User: The target is a methyl-accepting chemotaxis protein from Lactobacillaceae.

Target sequence: MKKNLMMVYGQTLSRTIADTEDVQKDLEPYYTKLKTAMDADKLSDLSDADFADIQSEFQDGTDRYLSYNDKLKKLQAPARFMGKHQTLKHAYDTYANACQTMTDSLNVKEHTVDTKKFAQAEADQNEAMDRIIRLIQTIMSTNA

Starting antibody Fv, numbered sequentially along its heavy (H:) and light (L:) chains: VH: QVQLQQSDAELVKPGASVKISCKASGYFNHILLIHWVKQKPEQGLEWIGYIILHSGSTKYNEKFKGKATLTADKSSSTAYMQLNSLTSEDSAVYFCKMILSRYWGQGTTLTVSS VL: DIVMTQSQKFMSTSLGNRVSVTCKASQNVLFYVAWFQQKPGQSPKTLIYSVNLRKSGVPDRFTGSGSGTDFTLTINNVQSEDLAEYFCQQYYIAPQTFGGGTKLEIK

Here is the predicted structure of the unmutated complex.
């Protein structure tokens, strides 16, 4: 009984992190293309299609993160992890919303990026993900 | 598409140090948790530890404290493992891998030979 | 340290058969078990994590089962490309530890 709830909880967390890694992998080429152009001050060298593709993939990735956020909100945690699970839900919500903010920093029409908004969103993502990973390691290595 | 790209094979003398790299292409400002694993030539896999690229936070297998030092450069999405005071017992293939063991680097062969 | 024991170092089978690779933990690891495939000269590839969750892209003929201390990787309808060594791993309690491996040969 307790083992079954702990198993479902642990497996759902493991799948959520694996799925998050898959989104990071899928966004890699689009982020690299954008960031290289941003750092070289060459955003204007990206074609209309390139910029539109980057924004579209960022939005698709964000939507995937938001769906995982909803899954975590609905997930019932075992009693011993209820507090940590609340903190985890909050951290993941912050992460997913920061990913939306980063996506929103792109102006496809003008081929521009609000660089302050982008940088803040990136910092927020990193800070939130650090908390997520630490919580997952604590939950996954805690004796049931 | 996404690959953990490790540095080339190393041939080194006993007593030397070596620094092995593991580059995660792409989305390098998101947190990556990179594990390091040692594989002896015949078999046997040993977990060395992990590093969280963004924060530089680490955890080590006690057996490898003092032998291995894990560092990261988040601007290049690269994790590093430095191995010190090398002996023949350090000759192995070293792998990096992502959290939950989903993606593995291609391996870096270290040969310590006098 | 938790010892992961794969009692069979070598197994032989024929195409289309079903084979089961076993792994025993020296203490309860709940469901924190992964399975890897490694072909000669290659890095390991993850097949299964959390006992029975397949990595995306892994064929459904690979299944994982077990709990606590006893775990099994089952390969149904064995294919020629399944010639490899298979490792289990626990990641419940640090240090993470691996089984010694089981080499599968295809006749």
């Amino acid at each position: 009984m307790k083992k079954n709830l702990m198993m479902v909880y642990g497996q759902t967390l493991s799948r959520t992190i694996a799925d998050t890694e898959d989104v990071q992998k899928d966004l890699e080429p689009y982020y690299t293309k954008l960031k290289t152009a941003m750092d070289a001050d060459k955003l204007s060298d990206l074609s209309d299609a390139d910029f539109a593709d980057i924004q579209s993939e960022f939005q698709d990735g964000t939507d995937r993160y938001l769906s995982y956020n909803d899954k975590l909100k609905k997930l019932q945690a075992p009693a011993r992890f209820m507090g940590k699970h609340q903190t985890l839900k909050h951290a993941y919500d912050t992460y997913a919303n920061a990913c939306q903010t980063m996506t929103d920093s792109l102006n496809v029409k003008e081929h521009t990026v609000d660089t302050k908004k982008f940088a803040q969103a990136e910092a927020d993502q990193n800070e939130a993900m650090d908390r997520i990973i630490r919580l997952i390691q604590t939950i996954m290595s805690t004796n049931a | 598409q996404v690959q953990l790209q490790q540095s080339d094979a190393e041939l080194v003398k006993p007593g030397a140090s070596v620094k092995i790299s593991c580059k995660a292409s792409g989305y390098f400002n998101h947190i990556l948790l990179i594990h390091w694993v040692k594989q002896k030539p015949e078999q046997g896999l040993e977990w060395i530890g992990y590093i969280i690229l963004h924060s530089g936070s680490t955890k080590y297998n006690e057996k490898f404290k003092g032998k291995a030092t894990l560092t990261a450069d988040k601007s290049s999405s690269t994790a590093y493992m430095q191995l010190n005071s090398l002996t023949s017992e350090d000759s192995a293939v070293y792998f990096c891998k992502m959290i939950l063991s989903r993606y593995w680097g291609q391996g870096t062969t270290l040969t310590v030979s006098s | 340290d938790i010892v992961m024991t794969q009692s069979q170092k070598f197994m032989s089978t024929s195409l289309g058969n079903r084979v089961s690779v076993t792994c025993k933990a020296s203490q309860n690891v709940l469901f924190y078990v992964a399975w890897f495939q490694q072909k000669p000269g290659q890095s390991p590839k993850t097949l299964i994590y959390s006992v029975n969750l397949r990595k995306s892209g892994v064929p459904d003929r690979f299944t994982g089962s077990g709990s606590g201390t006893d775990f099994t990787l089952t390969i149904n309808n064995v294919q020629s490309e399944d010639l490899a060594e298979y490792f289990c791993q626990q990641y419940y309690i640090a240090p993470q530890t691996f089984g010694g491996g089981t080499k599968l040969e295809i006749k």

Model: All structures and outcomes here come from prediction, not from measurement.

User: The first trial is H:Tyr27→Lys/H:Ile99→Lys/H:Arg102→Lys/L:Tyr92→Val. H:Tyr27 grazes the target's Gln24, Glu28 and Tyr31. H:Ile99 contacts Ile17 and Glu21, H:Arg102 forms salt bridges with Glu21 and Asp22, and L:Tyr92 touches Thr142 and Asn143. Would this bind any differently from the parent sequence, our best so far?

Model: Yes, more weakly, the prediction says, so the parent stays. The variant has no reliable pose from which to read contacts. Lysines might seem suited to this acidic patch, but they may not make up for lost hydrophobic packing.

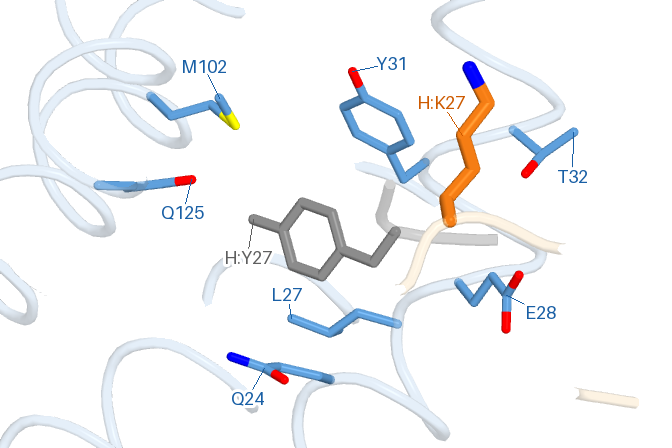
H:Tyr27→Lys near the target's Gln24, Glu28 and Tyr31, with the old side chain gray, the new one orange and target residues blue. Throughout, dashed lines are the polar contacts of just the one model drawn; the text follows the consensus of the predictions, so the two can differ.

User: L:Phe31 rests on Met6, Met7 and Gly10, and L:Asn52 hydrogen-bonds to Gln11. How would L:Phe31→Tyr/L:Asn52→His change engagement?

Model: It weakens predicted engagement, and we keep the parent. L:Tyr31 retains only Met7, L:His52 just brushes Gln11, and L:Ser50 loses its backbone hydrogen bond to Gln11. Both replacements are larger and may fit poorly against this helix.

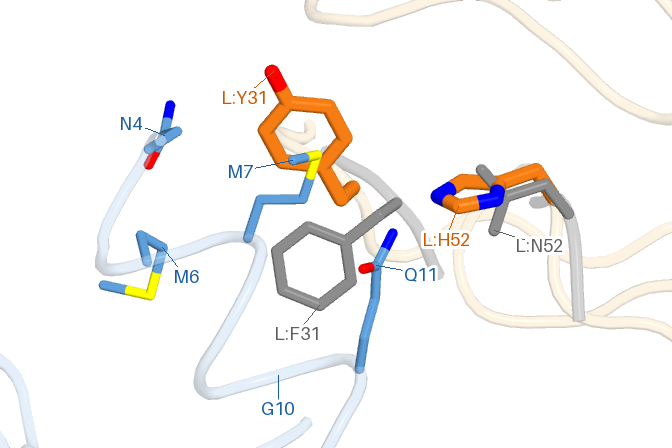
L:Phe31→Tyr/L:Asn52→His beside Met6, Met7, Gly10 and Gln11.

User: The framework residue L:Tyr49 lies against Ser14 and Ala18, while L:Tyr92 packs against Thr142 and bonds to the Asn143 backbone. Is the effect of L:Tyr49→Arg/L:Tyr92→Lys on affinity positive, negative or null?

Model: Strongly negative in the prediction, so neither is kept. The model again cannot place the binder with confidence. Flexible, charged chains are probably poor substitutes for rings covering uncharged surface.

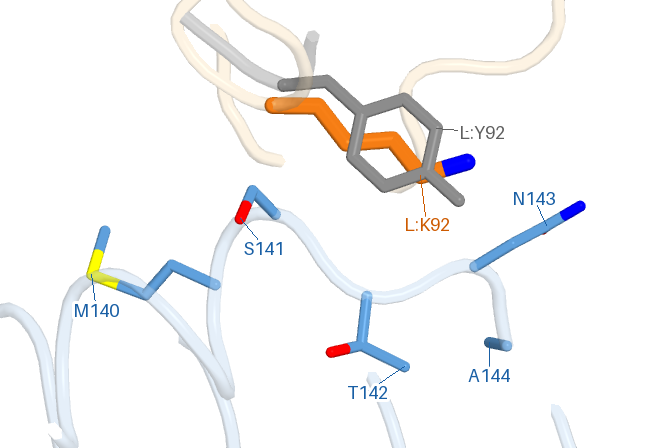
L:Tyr92→Lys near Thr142 and Asn143, with the variant laid onto the parent's pose.

User: Would ordering H:His30→Gly/H:Arg102→Asp/L:Tyr32→Phe/L:Leu53→Phe give me a better binder? H:His30 touches Gln24 and hydrogen-bonds to Tyr95, H:Arg102 pairs with Glu21 and Asp22, L:Tyr32 packs and hydrogen-bonds at Met140, and L:Leu53 meets Gln11 and Arg15.

Model: No, a roughly equivalent one is predicted, and the parent stands. H:Gly30 makes little contact, L:Phe32 covers Met6, Gly10 and Met140, and L:Phe53 keeps the leucine's partners. H:Asp102 forms a salt bridge with Lys25, while L:Lys55 takes over Asp22. This rearranged pairing may explain why the charge reversal is tolerated.

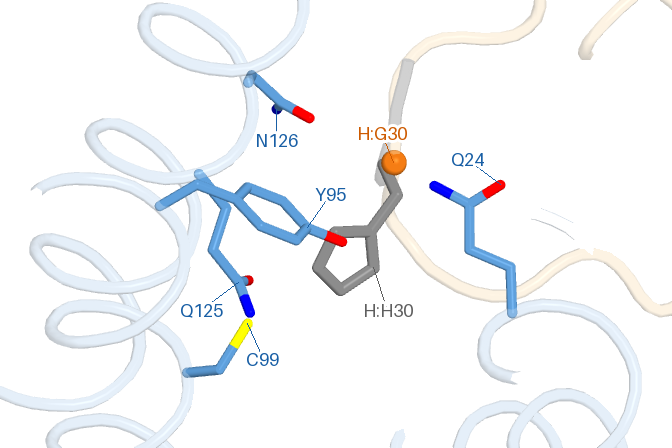
H:His30→Gly near Gln24, Tyr95 and Asn126.

User: If we introduced H:His30→Gly/H:His54→Arg, should we expect improvement? H:His30 still contacts Gln24 and Tyr95, and H:His54 leans on Asn126.

Model: Yes, improvement is expected, and this becomes the parent sequence. H:Arg54 keeps Asn126 and adds a salt bridge to Asp130, plausibly through its longer reach and positive charge. H:Gly30 gives up the Tyr95 bond, but neighbouring H:Asn29 gains one to Gln125. Neither mutation is tested alone, so the credit is shared.

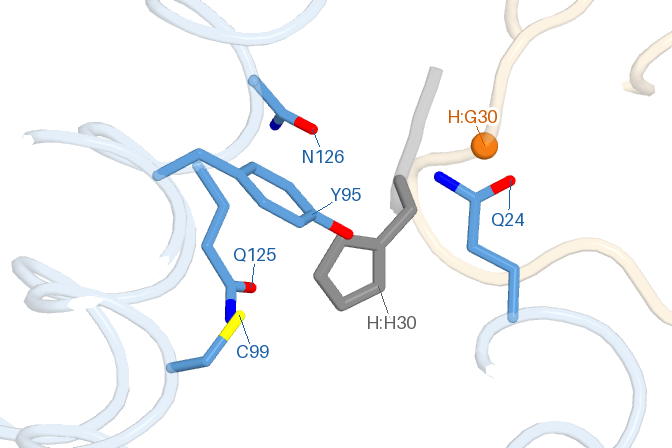
H:His30→Gly beside Gln24, Tyr95 and Gln125.

User: H:Ile31 now packs against Glu21, Met129 and Ile133, and its backbone bonds to Gln24. L:Leu30 has no consistent contact. What does H:Ile31→Val/L:Leu30→His do to affinity?

Model: It lowers predicted affinity, so the parent is unchanged. Neither new residue holds a contact, and H:Arg102 loses a hydrogen bond to the Ala18 backbone. Valine, one carbon shorter, may be unable to fill the isoleucine's space.

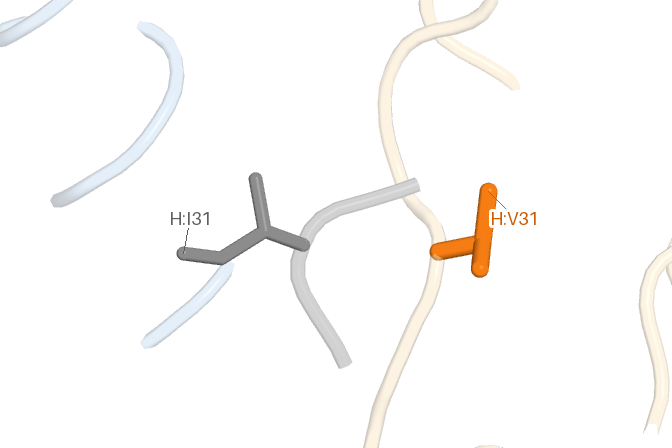
H:Ile31→Val with the old binder laid onto the new pose, where no target residue is close enough to be drawn.

User: Would H:Ile31→Thr/L:Phe31→Trp bind any differently from the parent? That changes the same isoleucine, along with the ring on Met6, Met7 and Gly10.

Model: Yes, much more weakly in the model, and both are dropped. L:Trp31 keeps all those partners, whereas H:Thr31 holds only Met129. As with valine, a smaller side chain seems to underfill the heavy-chain site, though the bulkier tryptophan could also contribute.

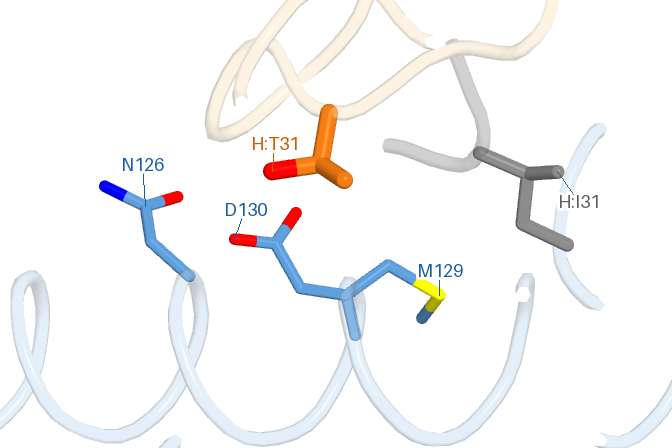
H:Ile31→Thr near Asn126, Met129 and Asp130, with the old binder laid onto the new pose.

User: How would H:Phe28→Leu/H:Tyr50→Thr/L:Tyr49→Met/L:Asn52→Tyr change engagement? In order, the old residues touch Tyr31 and Met102; Gln137; Ser14 and Ala18; and Gln11.

Model: Predicted engagement weakens sharply, so we stay with the parent. H:Leu28 loses steady contact, H:Thr50 only skims Gln137, and L:Met49 only skims Met140. L:Tyr52 packs against Gln11 without the hydrogen bond. Removing three aromatic rings probably strips away too much packing surface.

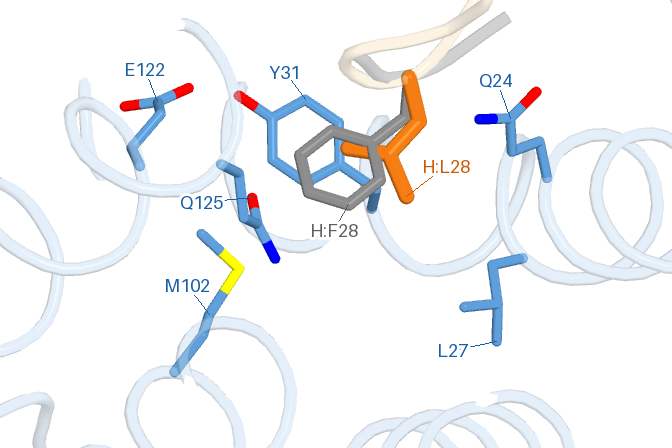
H:Phe28→Leu near the target's Tyr31 and Met102.

User: Is the effect of H:Gly26→Val/H:Leu32→Val/H:Tyr50→Glu/L:Tyr32→Asp positive, negative or null? H:Gly26 lightly touches Gln24, Lys25 and Glu28, and H:Leu32 grazes Ile133. H:Tyr50 rests on Gln137, while L:Tyr32 covers Met140 and bonds to the Ile139 backbone.

Model: Negative, as predicted, and the parent remains. The valines make only marginal contact. H:Glu50 gains a hydrogen bond to Gln137, but L:Asp32 hardly reaches Met140. A short, charged side chain likely suits that methionine less than tyrosine or phenylalanine does.

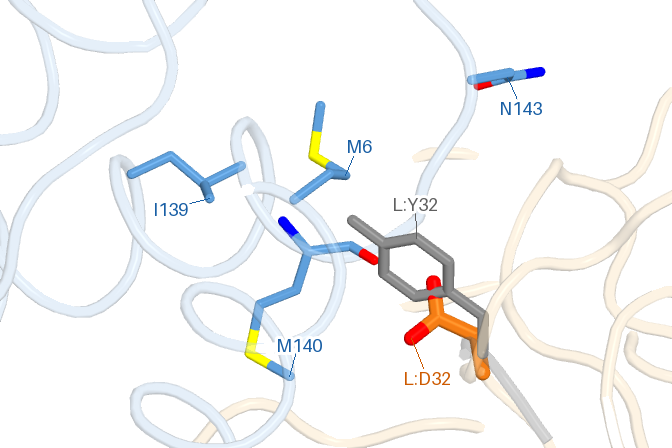
L:Tyr32→Asp near Met6, Ile139 and Met140.

User: L:Leu30 has no steady partner, and L:Tyr91 just brushes Met140 and Ser141. Would ordering L:Leu30→Tyr/L:Tyr91→Phe give me a better binder?

Model: Yes, a much better one by prediction, and it is the new parent sequence. L:Tyr30 reaches Met6, while L:Phe91 and the unchanged L:Phe31 both pack against Met140. Methionine sits well against aromatic faces, so fuller coverage of these two side chains is a plausible reason, with the longer ring at L:30 and the lost hydroxyl at L:91 both possible contributors.

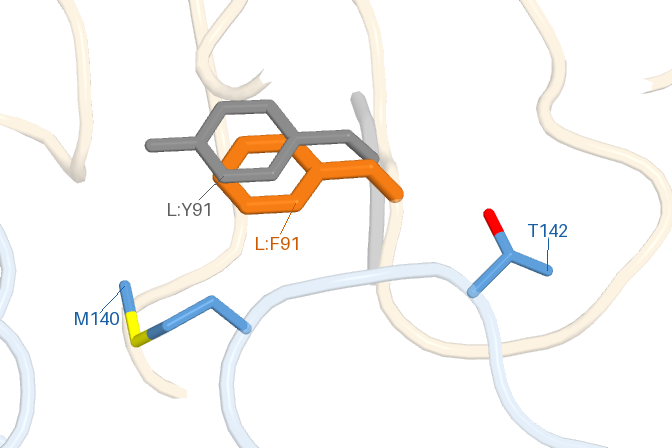
L:Tyr91→Phe beside Met140 and Thr142.

User: If we introduced H:Gly26→Asp/L:Tyr30→Ile, should we expect improvement? The glycine sits lightly against Gln24, Lys25 and Glu28, and the tyrosine against Met6.

Model: No, expect a steep decline, so the parent is retained. L:Ile30 still touches Met6, but H:Asp26 has no stable contact. Nearby, H:Val2 loses Lys25 and H:Phe28 loses a backbone bond to Gln24. The loop may need glycine's flexibility, or isoleucine may cover Met6 less well than a ring.

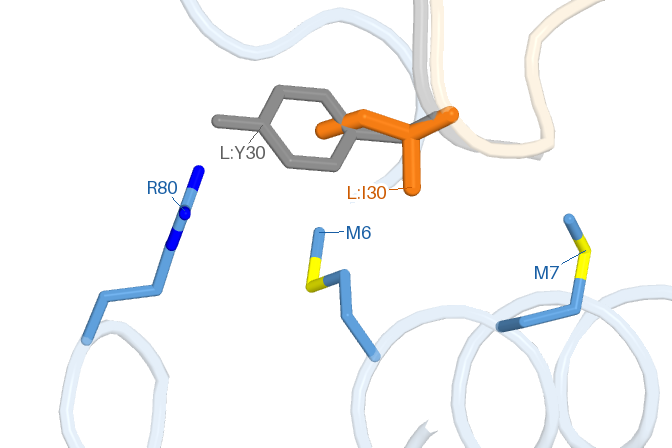
L:Tyr30→Ile near Met6, Met7 and Arg80.

User: What does H:Arg102→Asn/L:Leu53→Lys do to affinity? The arginine holds Ala18, Glu21 and Asp22, and the leucine lies across Gln11, Ser14 and Arg15.

Model: It greatly lowers modelled affinity, and neither is carried forward. H:Asn102 loses all steady contact, and L:Lys53 keeps only Gln11. Unlike the earlier aspartate variant, this one gains no replacement salt bridge, which may matter. The lysine may also be repelled by Arg15.

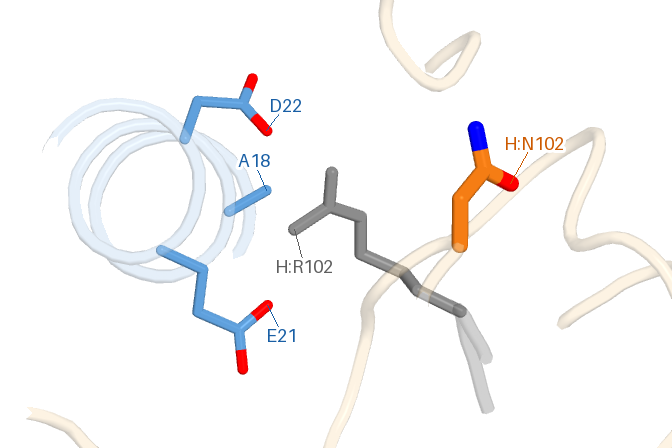
H:Arg102→Asn beside Ala18, Glu21 and Asp22.

User: Would H:Leu32→Tyr/H:Ser57→Glu/L:Asn52→Ser/L:Ala94→Leu bind any differently? H:Leu32 grazes Ile133, H:Ser57 currently has no steady partner, L:Asn52 bonds to Gln11, and L:Ala94 skims Thr142 and Asn143.

Model: Yes, more strongly in the prediction, and all four enter the parent sequence. H:Glu57 forms a salt bridge with Arg134, and L:Leu94 makes a backbone-to-backbone hydrogen bond with Thr142. L:Ser52 preserves the Gln11 bond, while H:Tyr32 still only grazes Ile133. The new polar links may explain the gain, but no mutation is isolated.

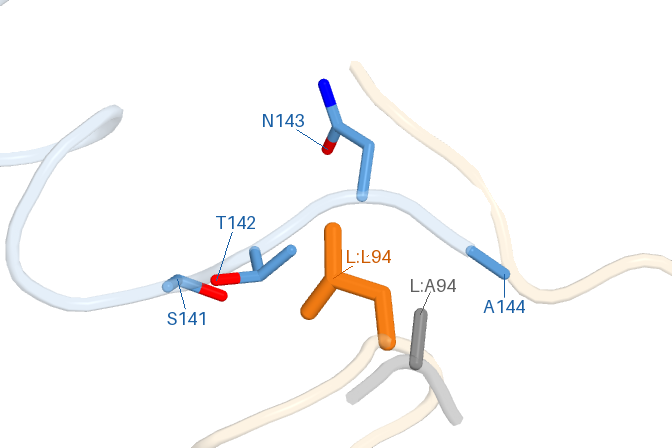
L:Ala94→Leu beside Ser141, Thr142, Asn143 and Ala144.

User: How would H:Phe28→Leu/H:Ile52→Phe/H:Arg54→Tyr/L:Phe31→Thr change engagement? H:Phe28 now touches Tyr31, Glu122, Gln125 and Asn126, and H:Ile52 meets Ile133. H:Arg54 contacts Asn126 and pairs with Asp130, while L:Phe31 covers Met6, Met7, Gly10 and Met140.

Model: It weakens predicted engagement considerably, leaving the parent in place. H:Leu28 shifts to Gln24, Leu27 and Tyr31, and H:Phe52 adds Arg134 and Gln137. However, H:Tyr54 packs without a salt bridge, and L:Thr31 touches only Met7 and Gln11. Losing the charge pair and the methionine coverage probably outweighs the added contacts.

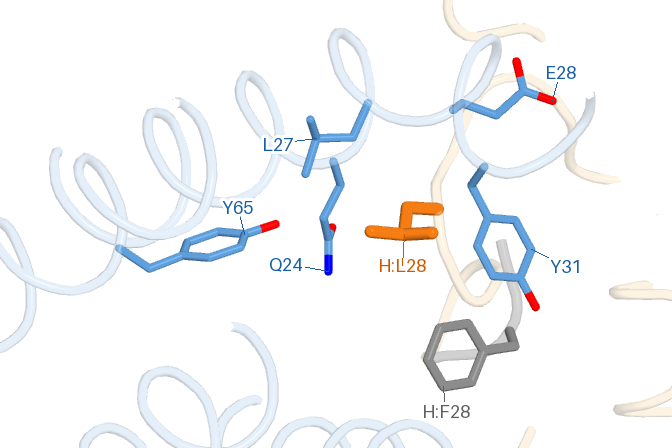
H:Phe28→Leu near Gln24, Leu27 and Tyr31, with the old binder laid onto the new pose.

User: Is the effect of H:Leu33→Gln/L:Tyr32→Leu/L:Ser50→Tyr/L:Tyr92→Ala positive, negative or null? H:Leu33 rests on Gln137, and L:Tyr32 contacts Met6, Ile139 and Met140. L:Ser50 hydrogen-bonds to Gln11 and Ser14, and L:Tyr92 to Arg80 and Thr142.

Model: Strongly negative in the model, so the parent holds. H:Gln33 bonds to Gln137, but L:Leu32 keeps only Met140. L:Tyr50 trades its hydrogen bonds for packing against Ser14 and Met140, and L:Ala92 has just a backbone bond to Ser141. The light chain seems to depend on having rings and small polar groups in particular places.

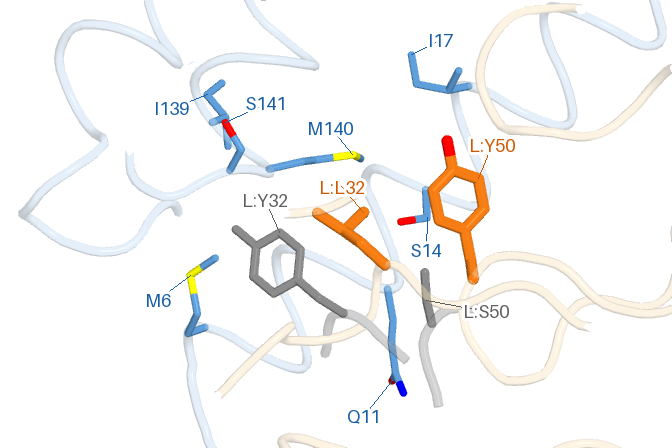
L:Tyr32→Leu/L:Ser50→Tyr near Met6, Gln11, Ser14, Ile139 and Met140.

User: Which design is best overall, and what does this target want?

Model: The best is the design from trial 13, predicted to bind far better than the start, with a confidently modelled interface. It carries H:His30→Gly/H:Leu32→Tyr/H:His54→Arg/H:Ser57→Glu/L:Leu30→Tyr/L:Asn52→Ser/L:Tyr91→Phe/L:Ala94→Leu.

Final sequence: VH: QVQLQQSDAELVKPGASVKISCKASGYFNGIYLIHWVKQKPEQGLEWIGYIILRSGETKYNEKFKGKATLTADKSSSTAYMQLNSLTSEDSAVYFCKMILSRYWGQGTTLTVSS VL: DIVMTQSQKFMSTSLGNRVSVTCKASQNVYFYVAWFQQKPGQSPKTLIYSVSLRKSGVPDRFTGSGSGTDFTLTINNVQSEDLAEYFCQQFYILPQTFGGGTKLEIK

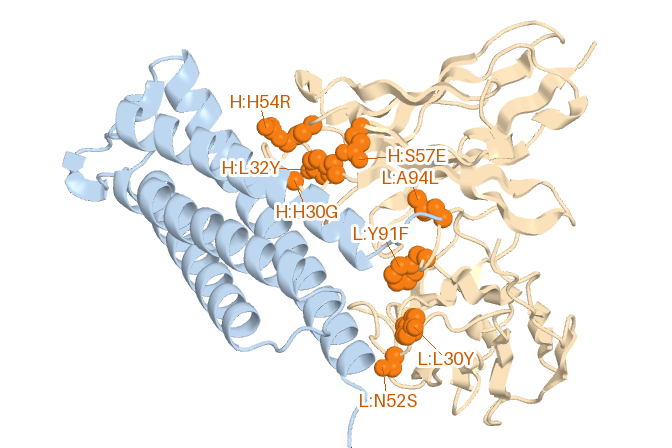
The whole final complex, with the target pale blue, the binder pale orange and side chains that differ from the start as orange spheres.

Every trial changes several residues, so preferences at single positions are inferences. On the light chain, the predictions favor aromatic rings at L:30, L:31 and L:32 around the target's Met6 and Met140, with phenylalanine specifically at L:31. They favor L:Tyr49 on Ser14 and Ala18, and L:Tyr92 by Arg80 and Thr142. Small hydrogen-bonding residues suit L:50 and L:52, facing Gln11.

On the heavy chain, they favor H:Phe28 against Tyr31, the full length of H:Ile31 against Met129, and H:Tyr50 on Gln137. Charges do best with an opposite partner: H:Arg54 with Asp130, H:Glu57 with Arg134, and H:Arg102 with Glu21 and Asp22.

The predictions argue against shrinking H:Ile31, replacing H:Gly26, crowding Gln11 with larger residues at L:50 or L:52, removing salt bridges without replacement, and trading the interface's aromatic rings for small or charged side chains.